# Nanobody substitutions against the quinol monooxygenase YgiN

Target, YgiN from Micrococcales: MTVVVTAIFHPVEGAKDRLIAAMQRGIEAVHDEAGCELYAIHDAEDGTVTMIEKWTTAADLEAHSVGNAVAVLNADIDGLLSRPVQVTLMTPIAIGGSAGAL

Starting nanobody, numbered sequentially: QVQLVESGGGLVQPGGSLRLSCAASGITSGIYYMGWYRQAPGKQRELVARSFSGLSTYYADSVKGRFTISRDNDKSTVYLQMNSLKPEDTAVYYCNIEEIRAGEVVGTISWGQGTQVTVSS

This is the structural model for those sequences.
């Protein structure tokens, strides 16, 4: 079953560009993981960085969640966040064709 | 801290059924394991069933097809439905919730008193 994830990163004051730069290595490593269909960050208008993810199966997301690539990502961004990452897991509600689902 | 309260154990004949409940509070992560472990006298605690954030489930081979893990709609109570019980299922059953962050399990690994399940032959 496809799983979609949003993860909201709150950079400490003045650190957004540093956070984005620090995320690069970990994000690229995640792209090599089985079932990673999307792992992409976005510069949000509220000053946060929002990651949107798509995983082929819940098992793929589980392996990612306890895997080395996300550990590298979190080590690289250590100290750059003002609060814990807000993670929400979702399953698609497909409406219409390809435009109605990630 | 995650707080856990187990209930629902008891004495049952072989072939019988029980439903264990685990009331949980204090979960702050969107990603976590919810699971049941058991420990028979003189044996090591073993994982029986585990759910990855309600999305996928694992069952030990010894209980597949007989036990079912689930949770309620508000995600605060985890259940273990135990059917076709056998004497070898006799143990103290513990629930656990383990939060996942930074590629590691970082939640509380505290064990309450558990709930006794006894299957008499």
């Amino acid at each position: 079953m496809t799983v979609v994830v949003t993860a909201i990163f709150h950079p400490v004051e003045g650190a957004k560009d540093r956070l984005i730069a620090a995320m690069q290595r970990g994000i690229e490593a995640v792209h090599d993981e089985a079932g990673c269909e999307l792992y992409a960050i976005h510069d949000a208008e509220d000053g946060t960085v929002t990651m949107i993810e798509k995983w082929t199966t819940a098992a793929d997301l589980e392996a990612h969640s306890v895997g080395n690539a996300v550990a590298v990502l979190n080590a690289d961004i250590d100290g750059l966040l003002s609060r814990p990452v807000q993670v929400t897991l979702m399953t698609p509600i497909a409406i219409g064709g390809s435009a109605g689902a990630l | 801290q995650v707080q856990l309260v187990e209930s629902g154990g008891g004495l049952v004949q072989p072939g019988g059924s029980l439903r264990l409940s685990c009331a949980a509070s204090g979960i702050t992560s969107g990603i976590y394991y919810m699971g049941w472990y058991r420990q028979a006298p003189g044996k090591q605690r073993e994982l029986v069933a585990r759910s990855f954030s309600g999305l996928s489930t694992y069952y030990a081979d010894s209980v597949k097809g007989r036990f079912t893990i689930s949770r309620d709609n508000d995600k605060s109570t985890v259940y273990l439905q135990m059917n076709s019980l056998k004497p070898e299922d006799t143990a103290v059953y513990y629930c656990n919730i383990e939060e996942i962050r930074a590629g590691e399990v970082v939640g509380t690994i505290s064990w309450g008193q558990g709930t006794q399940v006894t299957v008499s032959s």

Every structure and effect on binding here is computed, a judgment of a predicted interface rather than a measurement.

## Trial 1: Y33K, R50E, S56G

With Y33K, R50E and S56G, predicted binding comes out weaker than for the starting design, which remains the working design. The binder's Y33 lies against target E62 and hydrogen-bonds to it, while R50 has no steady contact and S56 only grazes target A58 and E62. The variant has no reliable pose; losing the tyrosine is a plausible cause.

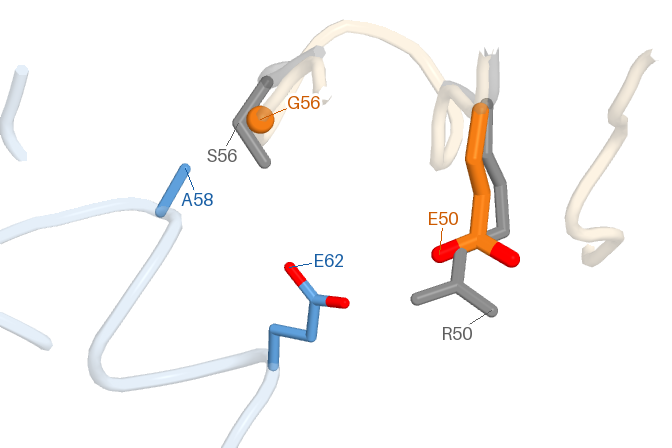
S56G and R50E near target A58 and E62, laid onto the earlier pose, with old side chains gray, new ones orange and target residues blue. Only one of the repeated predictions is pictured each time, with dashes for its possible hydrogen bonds; the text follows the consensus of the predictions, so the two can differ.

## Trial 2: G30S, S56R, A102V

The binder bearing G30S, S56R and A102V is predicted to engage the target far less tightly than the working design. G30 skims target V87 and L89, S56 skims A58 and E62, and A102 meets target N74. All three grow and the pose becomes uncertain, perhaps through crowding. The substitutions are dropped.

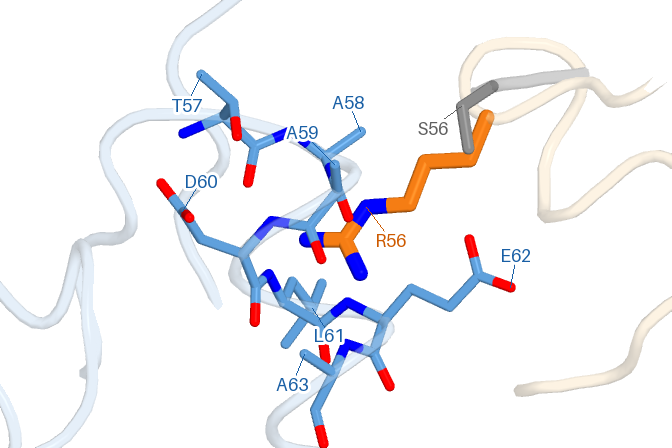
S56R laid onto the earlier pose, beside target T57 through A63.

## Trial 3: F52I, I100D

The F52I, I100D variant performs far worse than the working design in prediction and is discarded. F52 in CDR2 covers target L61, E62 and S65, and I100 in CDR3 rests on S65 and V66 of the same helix. No dependable pose remains. Isoleucine lacks the ring's broad face, and aspartate would put charge against a valine.

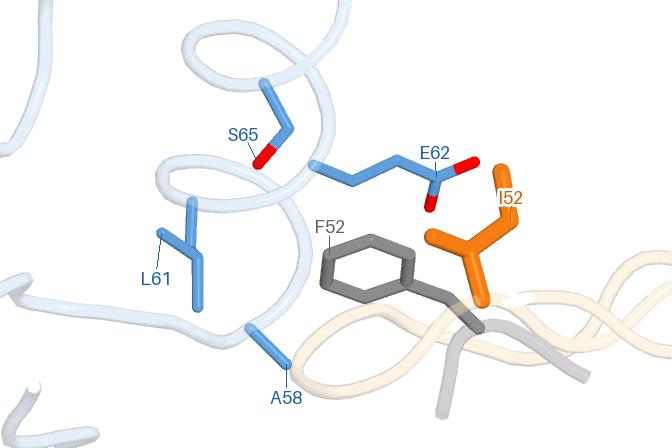
F52I laid onto the earlier pose, with target A58, L61, E62 and S65.

## Trial 4: R101Y, A102M

With R101Y and A102M, predicted affinity rises sharply. R101 has no steady partner, whereas Y101 lies against target P84 and V85 and hydrogen-bonds to the V85 backbone. A102 reaches only target N74, while M102 also reaches V70 and L73. Together they probably bury more nonpolar surface, and both enter the working design.

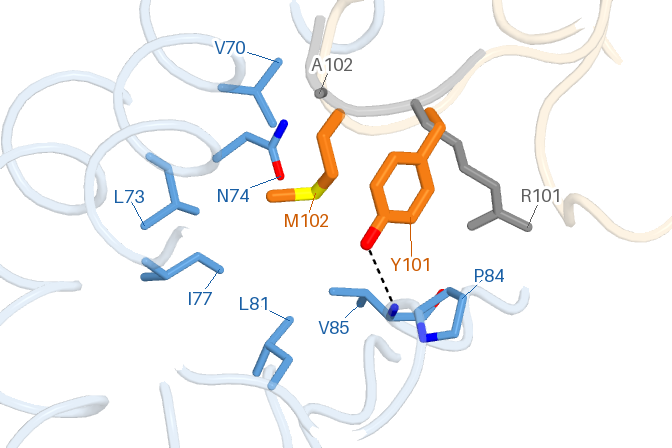
A102M and R101Y with target V70, L73, N74, P84 and V85.

## Trial 5: Y33M, M102Y

If Y33M and M102Y are applied, binding is expected to go down steeply, so neither is kept. The variant cannot be placed reliably. Methionine lacks the hydroxyl that Y33 offers target E62, and a rigid tyrosine may fit poorly where M102 meets target V70, L73 and N74.

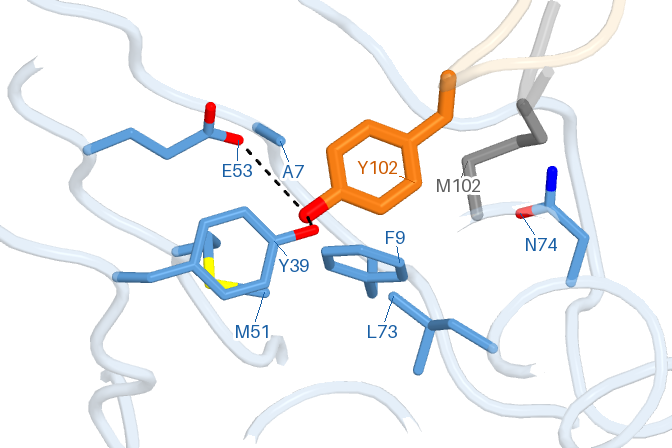
M102Y with target F9, Y39, L73 and N74.

## Trial 6: Y58N, I109N

Our model suggests that Y58N and I109N enhance recognition of the target, and both join the working design. Neither position touches the target steadily, before or after. Elsewhere, Y101 loses its contacts with target V85, and S56 loses a hydrogen bond to target E62. The contacts do not explain this gain.

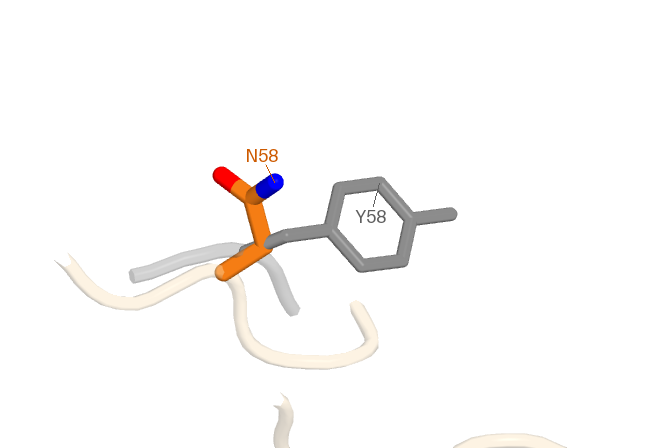
Y58N, with no target residue close enough to draw.

## Trial 7: Y33V, S53E, M102N

With Y33V, S53E and M102N, computed binding comes out much weaker, and the working design stands. No convincing pose emerges. Valine cannot hydrogen-bond to target E62, and glutamate brings charge where S53 brushes target L89. Asparagine seems too short and polar to replace M102, which now touches target F9, V70, L73, N74 and I77.

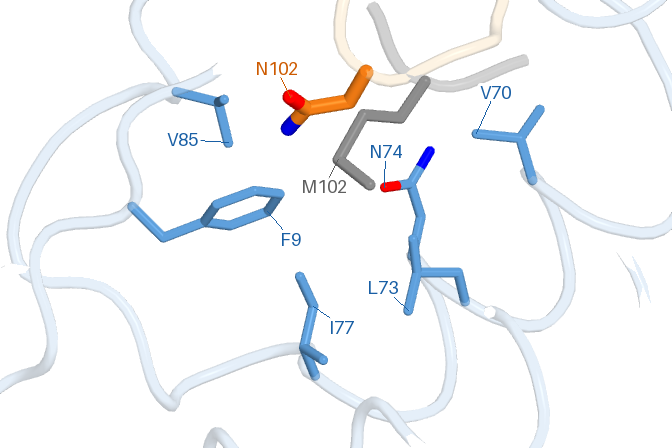
M102N among target F9, V70, L73, N74, I77 and V85.

## Trial 8: M102F, G103I

The binder bearing M102F and G103I is modelled to engage the target far less tightly, and is set aside. F102 keeps target F9 and L73, adds V85 and a backbone hydrogen bond to N74, but loses V70 and I77. I103 meets target I77, L81 and V85 instead of making G103's backbone hydrogen bond with S65. I100 also leaves target S65 and V66, suggesting that CDR3 shifts off that helix.

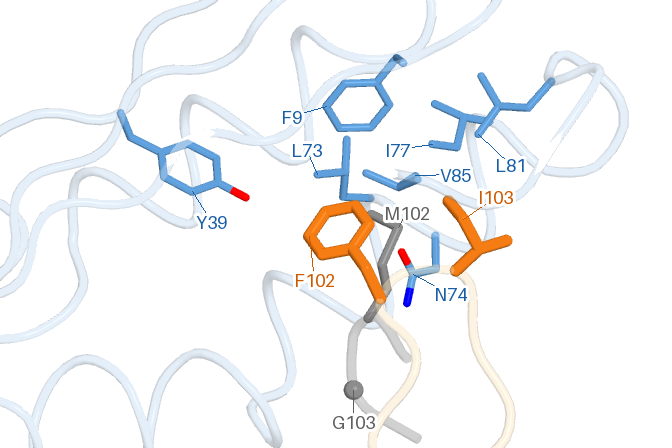
M102F and G103I with target F9, L73, N74, I77, L81 and V85.

## Trial 9: I31M, I100M

The I31M, I100M variant is predicted to perform far worse and is not retained. In CDR1, M31 keeps I31's contact with target L89 but trades V87 for S65. M100 only brushes target S65 and V66, M102 loses target V70, and G103 loses its bond to S65. Branched isoleucines may seat these loops better than flexible methionines.

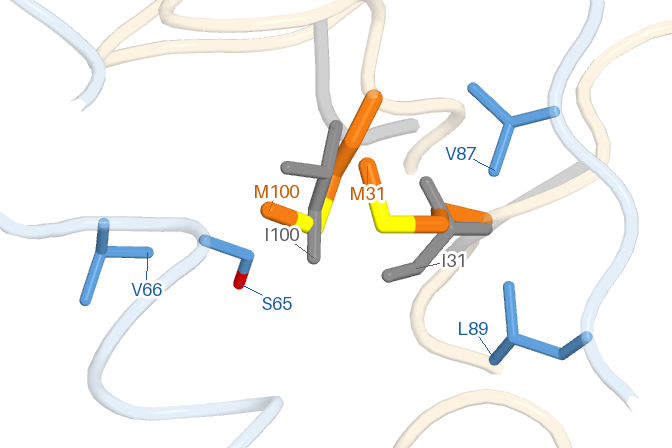
I31M and I100M with target S65, V66, V87 and L89.

## Trial 10: F52R, I100H

With F52R and I100H, predicted affinity falls sharply, leaving the working design unchanged. The pose is unresolved. Arginine could in principle pair with target E62, but it replaces the ring covering L61, while histidine puts a polar group beside target V66.

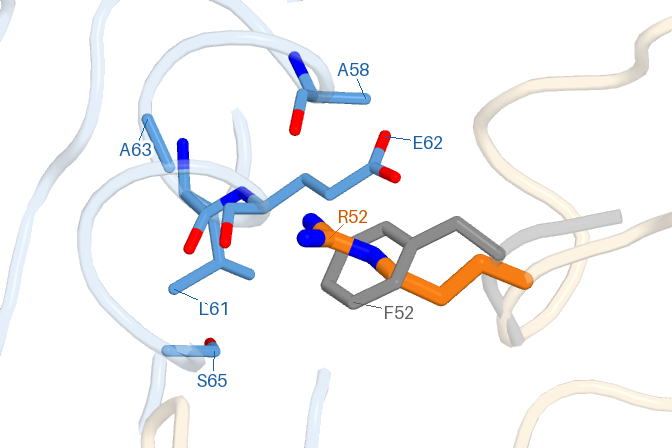
F52R laid onto the earlier pose, with target L61, E62 and S65.

## Trial 11: S53N, S56T, V106I

If S53N, S56T and V106I are applied, binding is expected to go up, and all three are carried forward. Where the serines only graze the target, N53 settles against L89, and T56 meets A58 while hydrogen-bonding to E62. Threonine's methyl and hydroxyl suit that mixed surface. Position 106 still has no steady contact. Y101 regains target V85, and I31 picks up target S65 as I100 loses it.

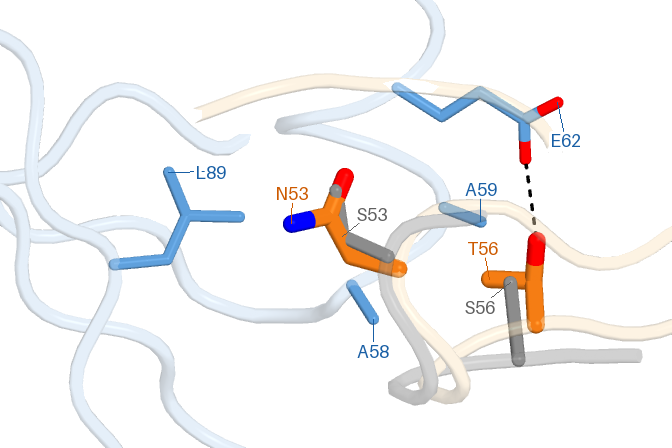
S56T and S53N with target A58, A59, E62 and L89.

## Trial 12: T56Y, I100W

Our model suggests that T56Y and I100W greatly hinder recognition, so both are dropped. T56 fits against target A58 and E62, and I100 against V66. With the aromatics, no trustworthy pose is found; either may be too bulky for the helix face.

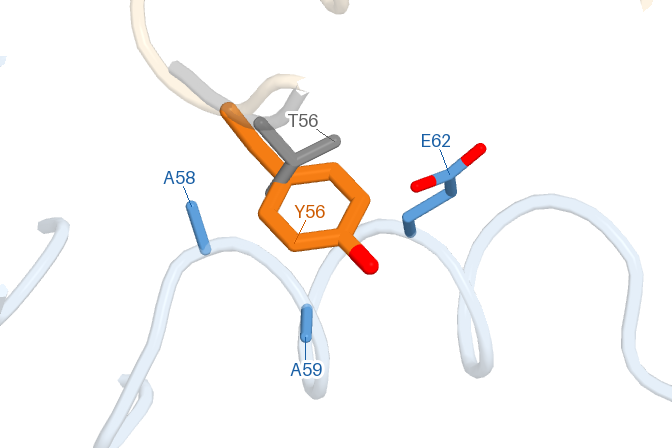
T56Y with target A58, A59 and E62.

## Trial 13: T56S, Y101R

With T56S and Y101R, predicted binding comes out far weaker, and the working design keeps both residues. S56 still hydrogen-bonds to target E62 but loses A58. R101 hardly reaches target P84 and gives up V85 altogether. Both reversions shed nonpolar contact, which likely contributes.

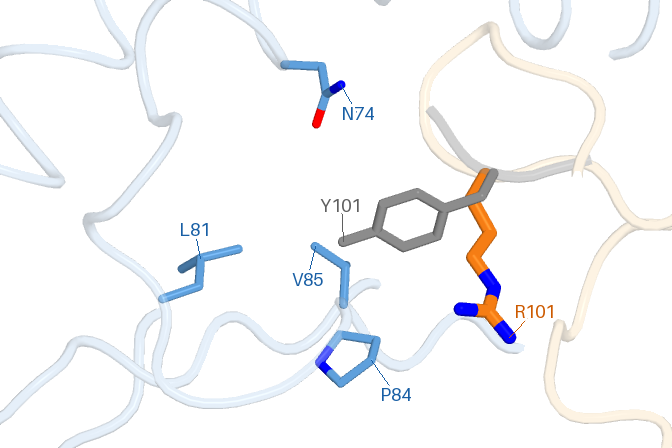
Y101R with target N74, L81, P84 and V85.

## Trial 14: G30S, F52Y, Y101F

The binder bearing G30S, F52Y and Y101F is predicted to engage the target much less tightly and is rejected. S30 gains a hydrogen bond to the target V87 backbone, and Y52 gains one to S65 but loses L89. F101 holds no steady contact, and L55 leaves target A58. The new bonds apparently do not compensate, and Y101's hydroxyl may help anchor its ring at target V85.

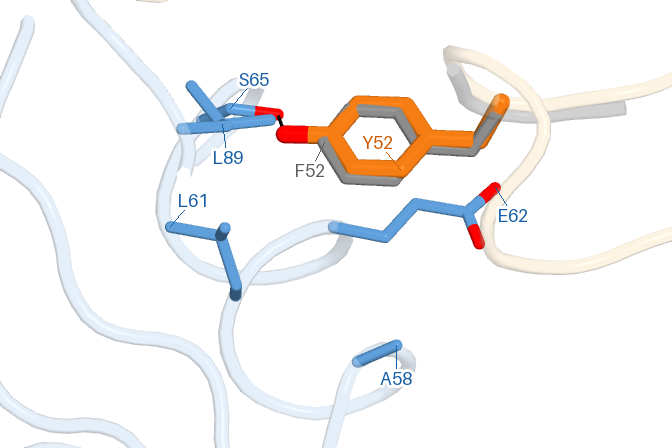
F52Y with target A58, L61, E62, S65 and L89.

## Trial 15: Y101L, M102L

The Y101L, M102L variant performs worse in prediction and is not adopted. L101 touches target V85 and V87 but loses P84 and the hydrogen bond, while L102 trades target L73 for F9. Other contacts shuffle: G30 bonds to target V87 and E104 to N74, L55 swaps target V3 for L89, and I31 and I100 lose target S65 and V66 respectively. Nonpolar character alone seems insufficient.

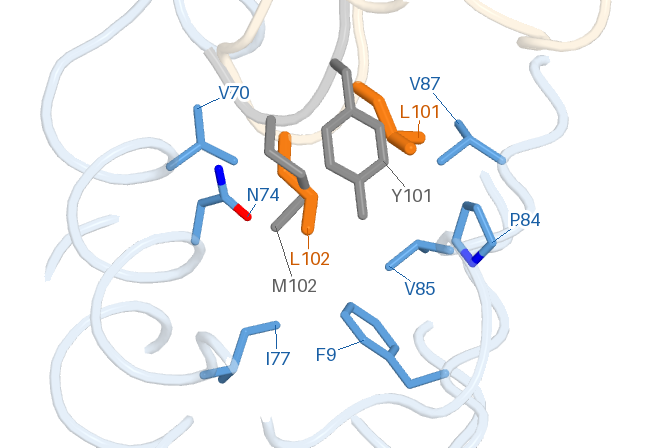
M102L and Y101L with target F9, V70, N74, P84, V85 and V87.

## Trial 16: L55N, G103N

With L55N and G103N, computed affinity falls steeply, and the working design stays. The variant finds no reliable placement. Asparagine poorly matches target V3 and A58, which L55 covers, and a side chain at 103 may obstruct glycine's backbone bond with target S65.

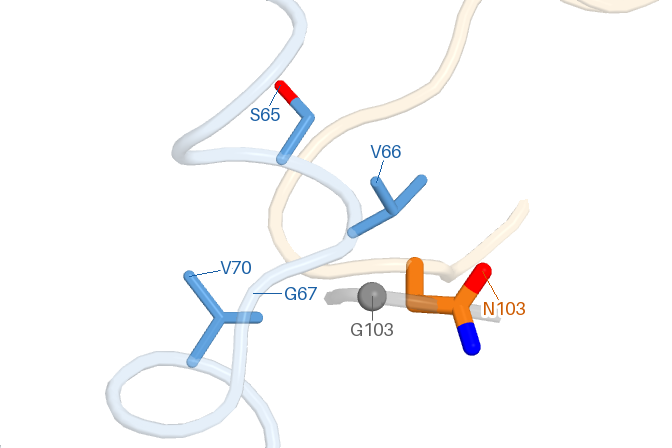
G103N with target S65, V66, G67 and V70.

## Trial 17: G30P, Y33D

If G30P and Y33D are applied, binding is expected to drop greatly, so neither is kept. The pose is again uncertain. Proline restricts the loop where G30 skims target V87 and L89, and aspartate may repel target E62, the partner of Y33.

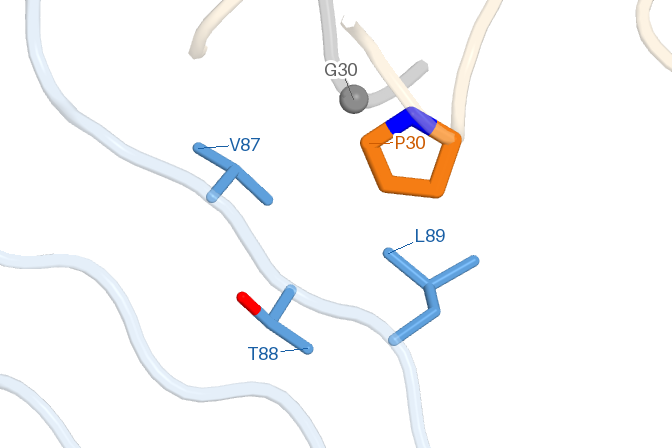
G30P with target V87, T88 and L89.

## Trial 18: F52L, N53T, G103E

Our model suggests that F52L, N53T and G103E strongly hinder recognition, and they are discarded. No credible pose remains. Leucine may not span target L61, E62, S65 and L89 as F52 does, threonine reshapes N53's contact with L89, and glutamate may disturb G103's approach to S65.

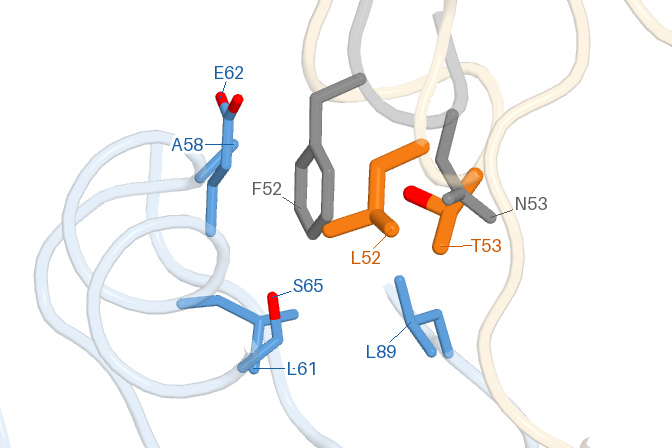
F52L and N53T with target A58, L61, E62, S65 and L89.

## Trial 19: F52K, M102H

With F52K and M102H, predicted binding comes out far weaker, and the working design is unchanged. The variant has no dependable pose. Both substitutions bring polar groups to largely nonpolar sites, target L61 and L89 for position 52 and V70, L73 and V85 for 102.

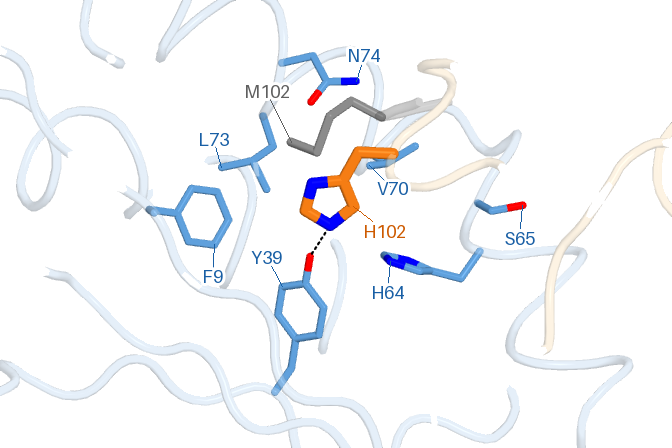
M102H with target F9, S65, V70, L73 and N74.

## What the predictions favor

The best design comes from trial 11 and carries S53N, S56T, Y58N, R101Y, A102M, V106I and I109N. Its interface is confidently modelled, and it is predicted to bind far better than the start.

Final sequence: QVQLVESGGGLVQPGGSLRLSCAASGITSGIYYMGWYRQAPGKQRELVARSFNGLTTNYADSVKGRFTISRDNDKSTVYLQMNSLKPEDTAVYYCNIEEIYMGEVIGTNSWGQGTQVTVSS

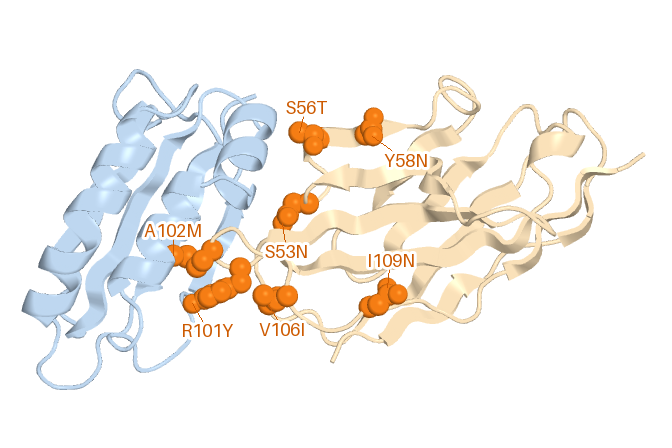
The final complex, with the target pale blue, the binder pale orange and side chains that differ from the start as orange spheres.

Along the target helix from A58 to V66, the predictions favor phenylalanine at binder position 52, leucine at 55 and isoleucine at 100, with Y33 and T56 hydrogen-bonding to target E62. Glycine at 103 allows a backbone bond with target S65, while the binder's I31 and N53 meet the strand at L89. In CDR3, they favor tyrosine at 101 for target P84 and V85, and a flexible, nonpolar methionine at 102 for V70, L73, N74 and V85.

They disfavor charged or polar replacements at 52, 55, 100 and 102, rings at 100 and 102, bulk at 56, side chains at 103, and loss of either Y33 or Y101. Because every trial combines substitutions, these preferences for single positions remain inferences.